Designing a nanobody against a Flammeovirga DUF4168 domain-containing protein

The target is a DUF4168 domain-containing protein from Flammeovirga: MKKYFIILFAVLTTLTAFGQQKKNGKQKKSAFFATEFAQEFSLSKEVETKVYEIKLSQMDEAQVVFKAKKSNEITPEEAKAQLKVINKKYSKMILIESKVNQKEYYAFVKELQPKMKEVK

The starting nanobody, numbered sequentially along its chain, is: QVQLVESGGGLVQAGDSLTLSCAASGRTSSNDVMGWFRQHPGKEREFVASIVRDVDYTYYADSVKGRFTISRDDVKNMVYLQMNSLKPEDTAVYYCAASSSILFFLRKGYYDYWGQGTQVTVSS

A model of the two together, with the target as the first chain:
């Protein structure tokens, strides 16, 4: 009975941890962005899926820059410039795919930013 | 597969202006980022300026901000460096460089293609 409870608890903990490892923080943030964006602008599921993929690619490139900054391979100033270019590239791709008005898009991104930081 | 040829270097006086040109030929998809680097005597090449084509983004080394301007002509496949208010410290060989990646565009090691360089000499 005591041994069975420990095994069950470990199995539940392992399944929970395994589920979190299958969907990493980049995937969670990208999914959150795409869902909120599609809801705000009444976009199709097809466009939502494409926006998810674009956002995930943006996060992958940004992670390369964050890792290089953390290891002191690049300066904070260089990282800021690099992230600005990455953000402009992927914002352009999202605007083309979604056809959302540019002013409304950037207003949405600014408003969503605090919520994006909380997604883990 | 991208060839780069710089021109416009020379001897000028402090305070003068000079325009460097870089002609690119070959595969244009390999020049998503264009940059200018310079090499002072006895030193490694250092970053001067870069331009990212698709987002029309420019970035400058602090030592040249407000004095130098990078620009491009996509029809002619040209990149320019307008150098104003030149100082003796700007004396160097200037190199045009190209990369197919937007990552680490301040770093010489991330540029795949280089020109032969053009000498700029600024006398007192």
């Amino acid at each position: 009975m005591k041994k069975y409870f420990i095994i069950l608890f470990a199995v539940l903990t392992t399944l929970t941890a395994f589920g979190q490892q299958k969907k990493n923080g980049k995937q969670k943030k990208s999914a959150f962005f795409a869902t909120e964006f599609a809801q705000e602008f009444s976009l199709s599921k097809e466009v939502e899926t494409k926006v998810y993929e674009i956002k995930l690619s943006q996060m992958d490139e940004a992670q390369v820059v964050f890792k290089a900054k953390k290891s002191n391979e690049i300066t904070p100033e260089e990282a800021k410039a690099q992230l600005k270019v990455i953000n402009k590239k992927y914002s352009k791709m999202i605007l083309i795919e979604s056809k959302v008005n540019q002013k409304e898009y950037y207003a949405f991104v600014k408003e969503l930013q605090p919520k994006m930081k909380e997604v883990k | 597969q991208v060839q780069l040829v710089e021109s416009g270097g020379g001897l000028v006086q402090a305070g003068d202006s000079l325009t460097l040109s870089c002609a690119a030929s070959g595969r244009t998809s390999s020049n998503d980022v264009m940059g200018w680097f310079r090499q002072h005597p006895g030193k490694e090449r250092e970053f001067v300026a870069s331009i990212v084509r698709d987002v029309d983004y420019t970035y400058y080394a602090d030592s040249v901000k407000g004095r130098f301007t990078i620009s491009r002509d996509d029809v002619k496949n040209m990149v320019y460096l307008q150098m104003n208010s030149l100082k003796p410290e700007d004396t160097a060989v200037y190199y045009c460089a190209a990369s197919s990646s937007i990552l680490f565009f301040l770093r010489k090691g991330y540029y795949d293609y280089w020109g032969q360089g053009t000498q700029v000499t600024v006398s007192s």

Every structure and outcome here comes from computation, and no affinity has been measured.

1. How does predicted binding shift, if at all, with L103->N, which replaces a CDR3 leucine lying against the target's Q82 and I86? It shifts downward. The asparagine only grazes target E61 and Q82, and the binder's I102 loses touch with target K89. A polar amide probably covers this patch less well than leucine.

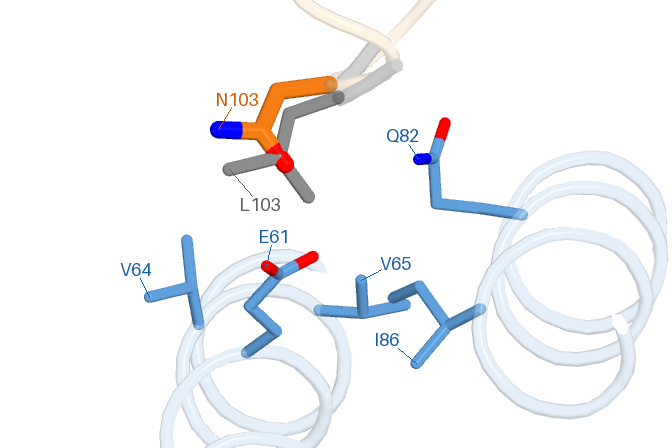
L103->N near target E61, Q82 and I86, with the old side chain gray, the new one orange and target residues blue. Throughout, dashed lines are the polar contacts of just the one model drawn; the discussion ignores those that don't recur across predictions.

2. The CDR3 residue L106 rests against the target's E78. Is L106->K predicted to enhance affinity, reduce it or be neutral? It reduces it greatly, leaving no reliable bound structure. Lysine beside glutamate sounds attractive, but the binder's R107 already pairs with E78, and leucine's nonpolar bulk may matter more than a second charge.

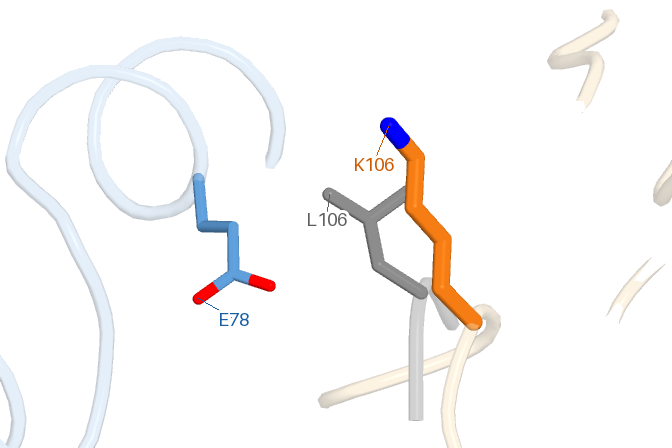
L106->K beside target E78.

3. In CDR3, I102 touches target V85, I86 and K89, while F105 covers A81, Q82 and V85. How would I102->Y with F105->I change modelled engagement? It weakens it. Y102 gains hydrogen bonds to target E61 and K89 but lets go of I86, and I105 trades the ring's packing for a backbone hydrogen bond to Q82. The lost packing may outweigh the new bonds, though neither edit is tested alone.

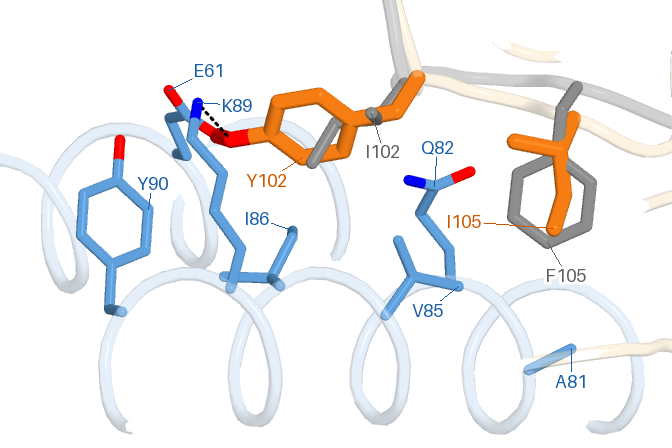
I102->Y and F105->I with target E61, A81, Q82, V85, I86 and K89.

4. V52, in CDR2, sits against the target's V85. Is V52->I tolerated without loss of predicted affinity? Yes, and it even improves. Isoleucine touches the same valine, so no new partner explains the gain, but its extra carbon may make a snugger nonpolar fit. This mutant becomes the parent sequence.

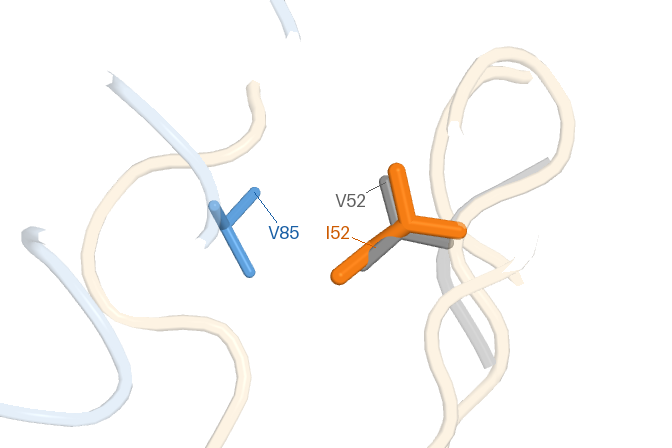
V52->I beside target V85.

5. R53 in CDR2 has no lasting contact, whereas I102 lies on target V85, I86 and K89 and hydrogen-bonds to Q82 through the backbone. What is the predicted consequence of R53->K with I102->S? Binding is essentially unaltered, and the parent sequence stays. K53 is also unengaged, and S102 keeps only the backbone bond. The binder's framework D62 no longer sits close to the like-charged target E77. That relief may offset a loss, but the side chain at 102 looks dispensable.

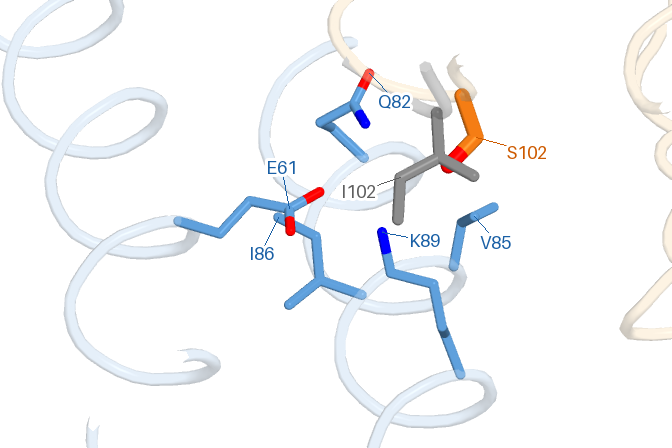
I102->S with target Q82, V85, I86 and K89.

6. D54 in CDR2 makes a backbone hydrogen bond to target K92. In CDR3, I102 and F105 meet the helix around V85, and R107 holds the E73 backbone and forms a salt bridge with E78. Are D54->Q, I102->N, F105->V and R107->V a good or bad idea for predicted binding? A very bad one, as no dependable complex emerges. Removing the ring and the salt bridge is a plausible cause, but the edits cannot be separated.

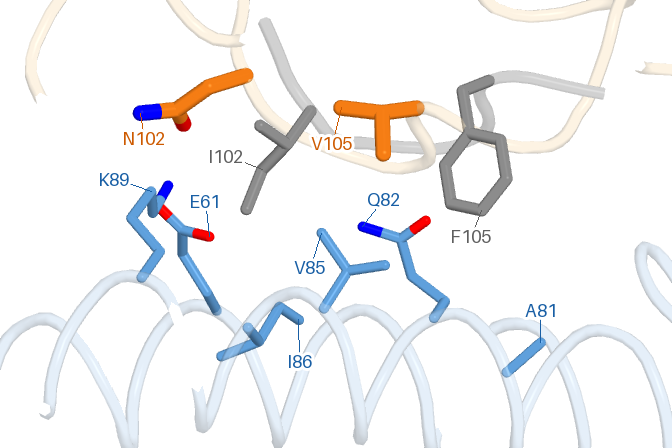
I102->N and F105->V with target A81, Q82, V85, I86 and K89.

7. I52 and I102 both touch target V85, Y57 in CDR2 spans K84, V85 and K88, and L103 now just brushes the area around Q82. Which way does computed binding move with I52->Y, Y57->V, I102->L and L103->N? Sharply downward, with the binder's placement left uncertain. L103->N has already scored poorly alone, and enlarging 52 while shrinking 57 may also spoil the fit around V85.

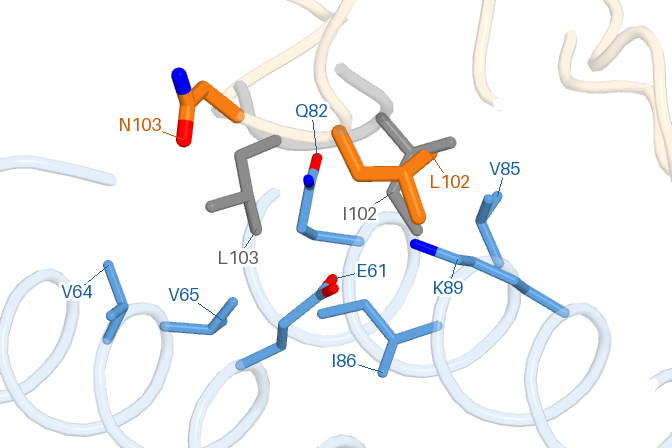
I102->L and L103->N with target E61, Q82, V85, I86 and K89.

8. Y59 in CDR2 touches target A81 and now hydrogen-bonds to E77. In CDR3, F104 nestles against V64, A68 and I74, F105 covers A81, Q82 and V85, and R107 pairs with E78. Would Y59->K, F104->V, F105->I and R107->G be expected to raise affinity, lower it or do neither? They lower it steeply, and no convincing binding arrangement remains. Three rings and a salt bridge go at once, probably stripping away too much of the interface.

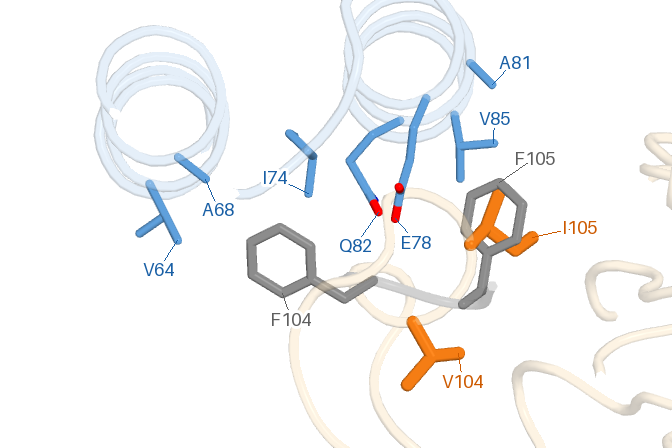
F104->V and F105->I, overlaid on the parent sequence's pose, with target V64, A68, I74, A81, Q82 and V85.

9. Y57 lies along target K84, V85 and K88, Y59 reaches E77 and A81, F104 meets V64, A68 and I74, and L106 touches E78. What do Y57->W, Y59->D, F104->I and L106->F do to predicted engagement? They weaken it severely, and the complex cannot be modelled with confidence. Aspartate may repel target E77, and the other edits suggest that shape could matter as much as hydrophobicity, but none is isolated.

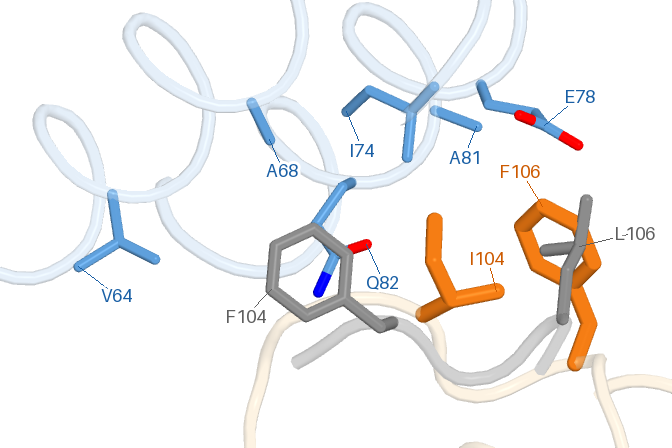
F104->I and L106->F with target V64, A68, I74 and E78.

10. The two CDR2 tyrosines together cover the target helix from E77 to K88. Can the binder take Y57->T and Y59->R without losing predicted affinity? No, the loss is large, and no trustworthy fit is found. Arginine could in principle pair with target E77, but that prospect apparently cannot replace the rings' broad surfaces.

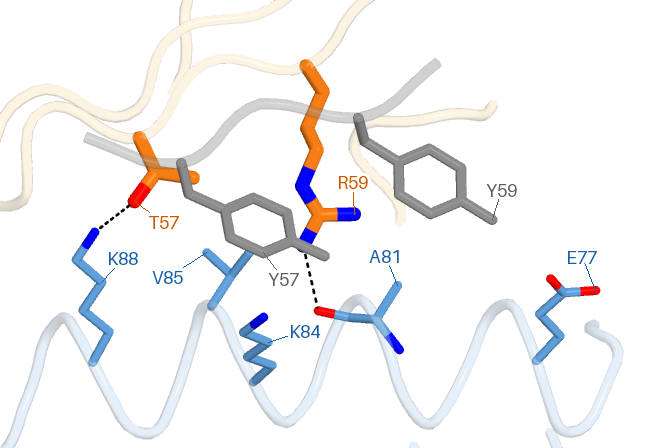
Y57->T and Y59->R with target E77, A81, K84, V85 and K88.

11. D54 offers only a backbone hydrogen bond to target K92, and S100 in CDR3 has no regular partner. What follows for modelled binding from D54->Y with S100->R? It is enhanced. Y54 keeps the bond and adds packing against target K89, K92 and M93, while R100 stays unengaged. A ring suits methionine and the hydrocarbon stems of lysines, which makes tyrosine the likelier contributor, although the pair is tested only together. Both edits enter the parent sequence.

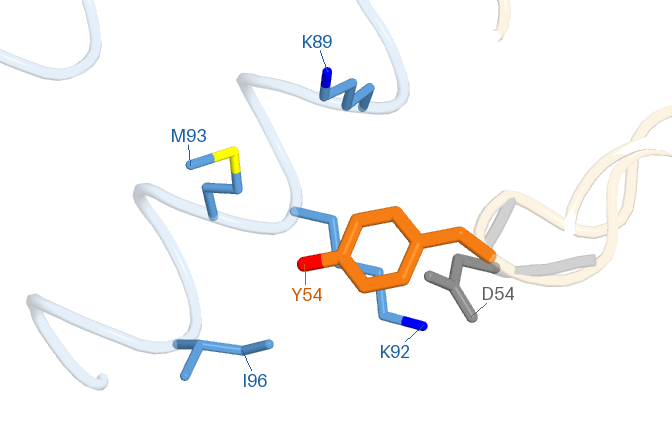
D54->Y with target K89, K92, M93 and I96.

12. Y59 contacts target E77 and A81, and R107 grips E73 and E78. Do Y59->M and R107->E look wise or unwise for predicted binding? Very unwise, since the binder finds no well-defined position. Glutamate would face its own charge at target E78, and methionine lacks tyrosine's ring and hydroxyl, so either could contribute.

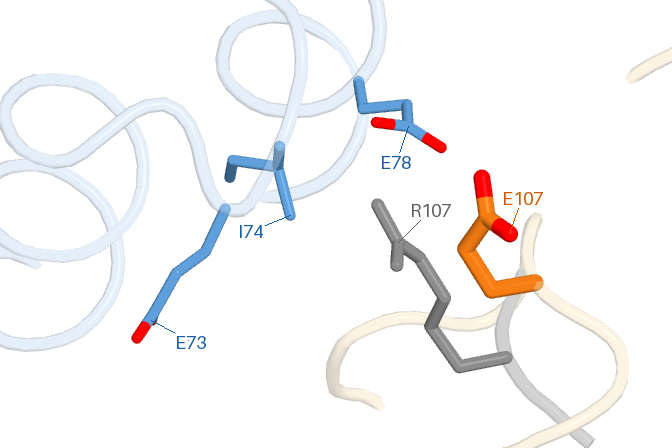
R107->E with target E73, I74 and E78.

13. Y54 covers target K89, K92 and M93, and F104 sits among V64, A68 and I74. Where does predicted binding go with Y54->S and F104->M? Far downward. S54 retains just the backbone bond to K92, and M104 exchanges A68 for V65 while keeping its bond to Q82. With both backbone bonds intact, the loss of one or both rings is the likely explanation.

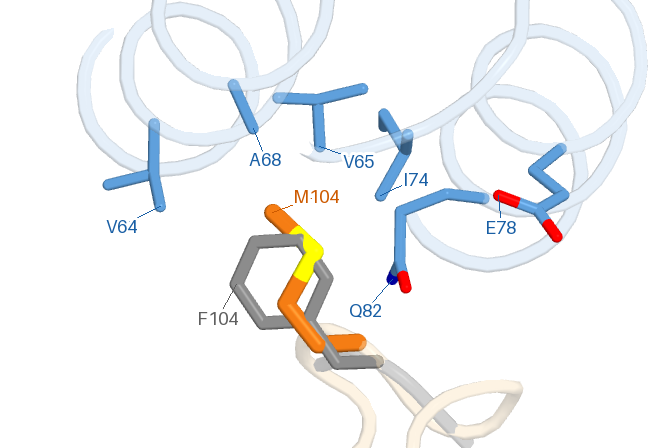
F104->M with target V64, V65, A68, I74 and Q82.

14. I52 rests on target V85, and L103 lightly touches E61, V65, Q82 and I86. Is I52->V with L103->Y computed to be enhancing, reducing or neutral for affinity? Strongly reducing. V52 still meets V85, while Y103 packs against E61 and I86 and hydrogen-bonds to E61 and K89. Yet the binder's Y54, I102 and F104 lose target M93, I86 and V64 respectively. The bulky ring may displace its neighbours, on top of an earlier gain being undone at 52.

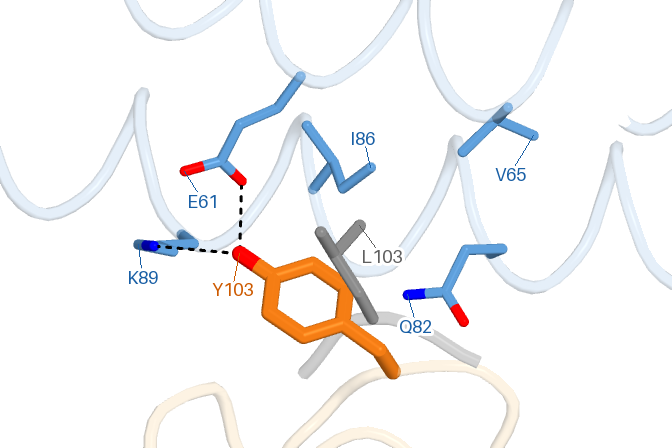
L103->Y with target E61, V65, Q82, I86 and K89.

15. V55 in CDR2 touches target K88 and K89, I102 lies on V85, I86 and K89, and the CDR3 residues S101 and G109 make no persistent contact. How would V55->I, S101->T, I102->S and G109->E alter predicted engagement? They strengthen it. I55 now reaches V85 as well, S102 keeps only the backbone bond to Q82, and T101 and E109 remain unengaged. The binder's L103 settles against target Q82, and F105 gains a backbone bond to it. Fuller coverage of V85 and a better seated CDR3 may both help, though no single edit can be credited. All four join the parent sequence.

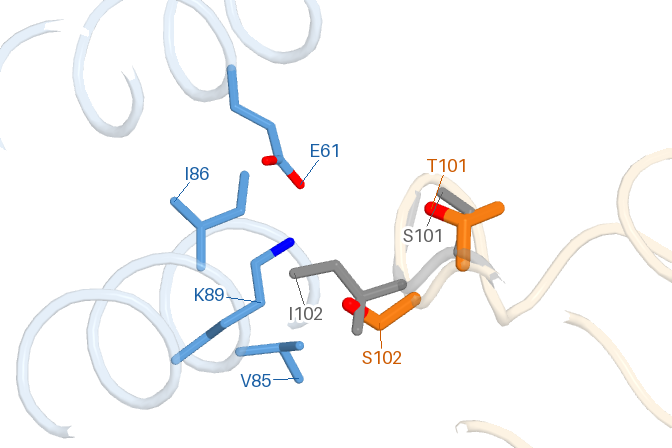
I102->S and S101->T with target E61, V85, I86 and K89.

16. F105 covers target A81, Q82 and V85 and hydrogen-bonds to Q82 through the backbone. Is F105->H tolerated with predicted affinity intact? No, much of it is lost. H105 holds no stable contact, and the binder's Y54, I55 and Y57 lose their K92 bond, V85 contact and K84 contact respectively. I55 picks up K92, and the binder's D32 forms a salt bridge with target K89 but comes close to the like-charged E61. A smaller, more polar ring seems unable to anchor this spot, letting the interface slip.

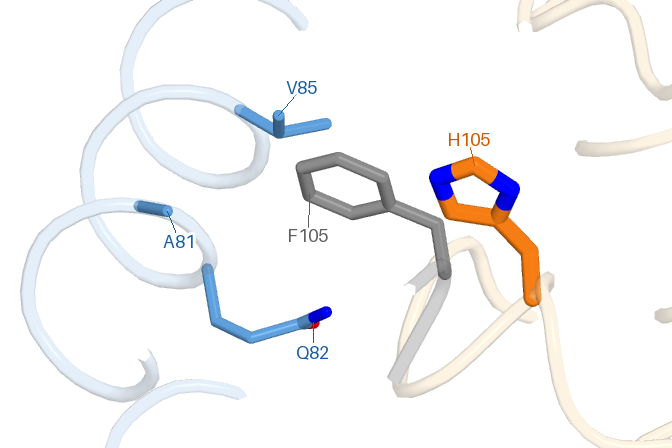
F105->H with target A81, Q82 and V85.

17. Y54 and I55 lie along the target helix from V85 to M93, S102 bonds to Q82, and F104 occupies the V64, A68 and I74 patch. What is the expected effect on binding of Y54->E, I55->E, S102->F and F104->K? It is greatly reduced, with no credible docking left. The glutamates might seem to suit the target's lysines, but the parent sequence uses those lysines as packing surfaces. Lysine at 104 would also put a charge against a nonpolar patch. Which edit costs most is unresolved.

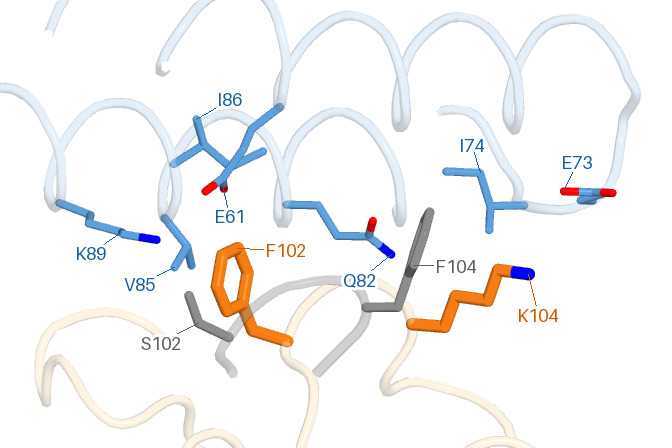
F104->K and S102->F with target I74, Q82, V85, I86 and K89.

The best design is mutant 15, which carries V52->I, D54->Y, V55->I, S100->R, S101->T, I102->S and G109->E. It has a confidently modelled interface and is predicted to bind far better than the start.

Its sequence is: QVQLVESGGGLVQAGDSLTLSCAASGRTSSNDVMGWFRQHPGKEREFVASIIRYIDYTYYADSVKGRFTISRDDVKNMVYLQMNSLKPEDTAVYYCAASRTSLFFLRKEYYDYWGQGTQVTVSS

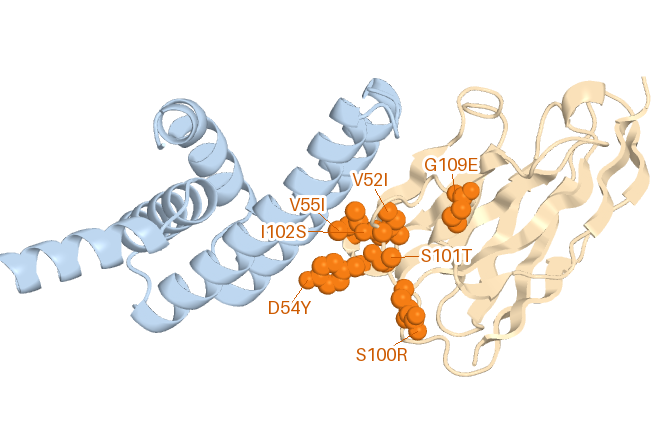
The whole final complex, with the target pale blue, the binder pale orange and side chains that differ from the start as orange spheres.

For this target, the predictions favor nonpolar and aromatic side chains laid along the helix from E77 to M93. In the binder's CDR2, that means isoleucines at 52 and 55 against target V85, and tyrosines at 54, 57 and 59 covering M93, the lysine stems and A81. In CDR3, they favor F104 against target V64, A68 and I74, F105 over A81, Q82 and V85, leucines at 103 and 106, and R107 pairing with E78. Serine suffices at 102, which joins 104 and 105 in making backbone hydrogen bonds to target Q82.

The predictions discourage polar replacements at 103, 105 and 106, where single edits give the clearest evidence. Combined edits also argue against removing the rings, crowding 103 or giving up the charge of R107. Above all, they warn against trading close packing for a hoped-for hydrogen bond or salt bridge, even beside the target's charged residues.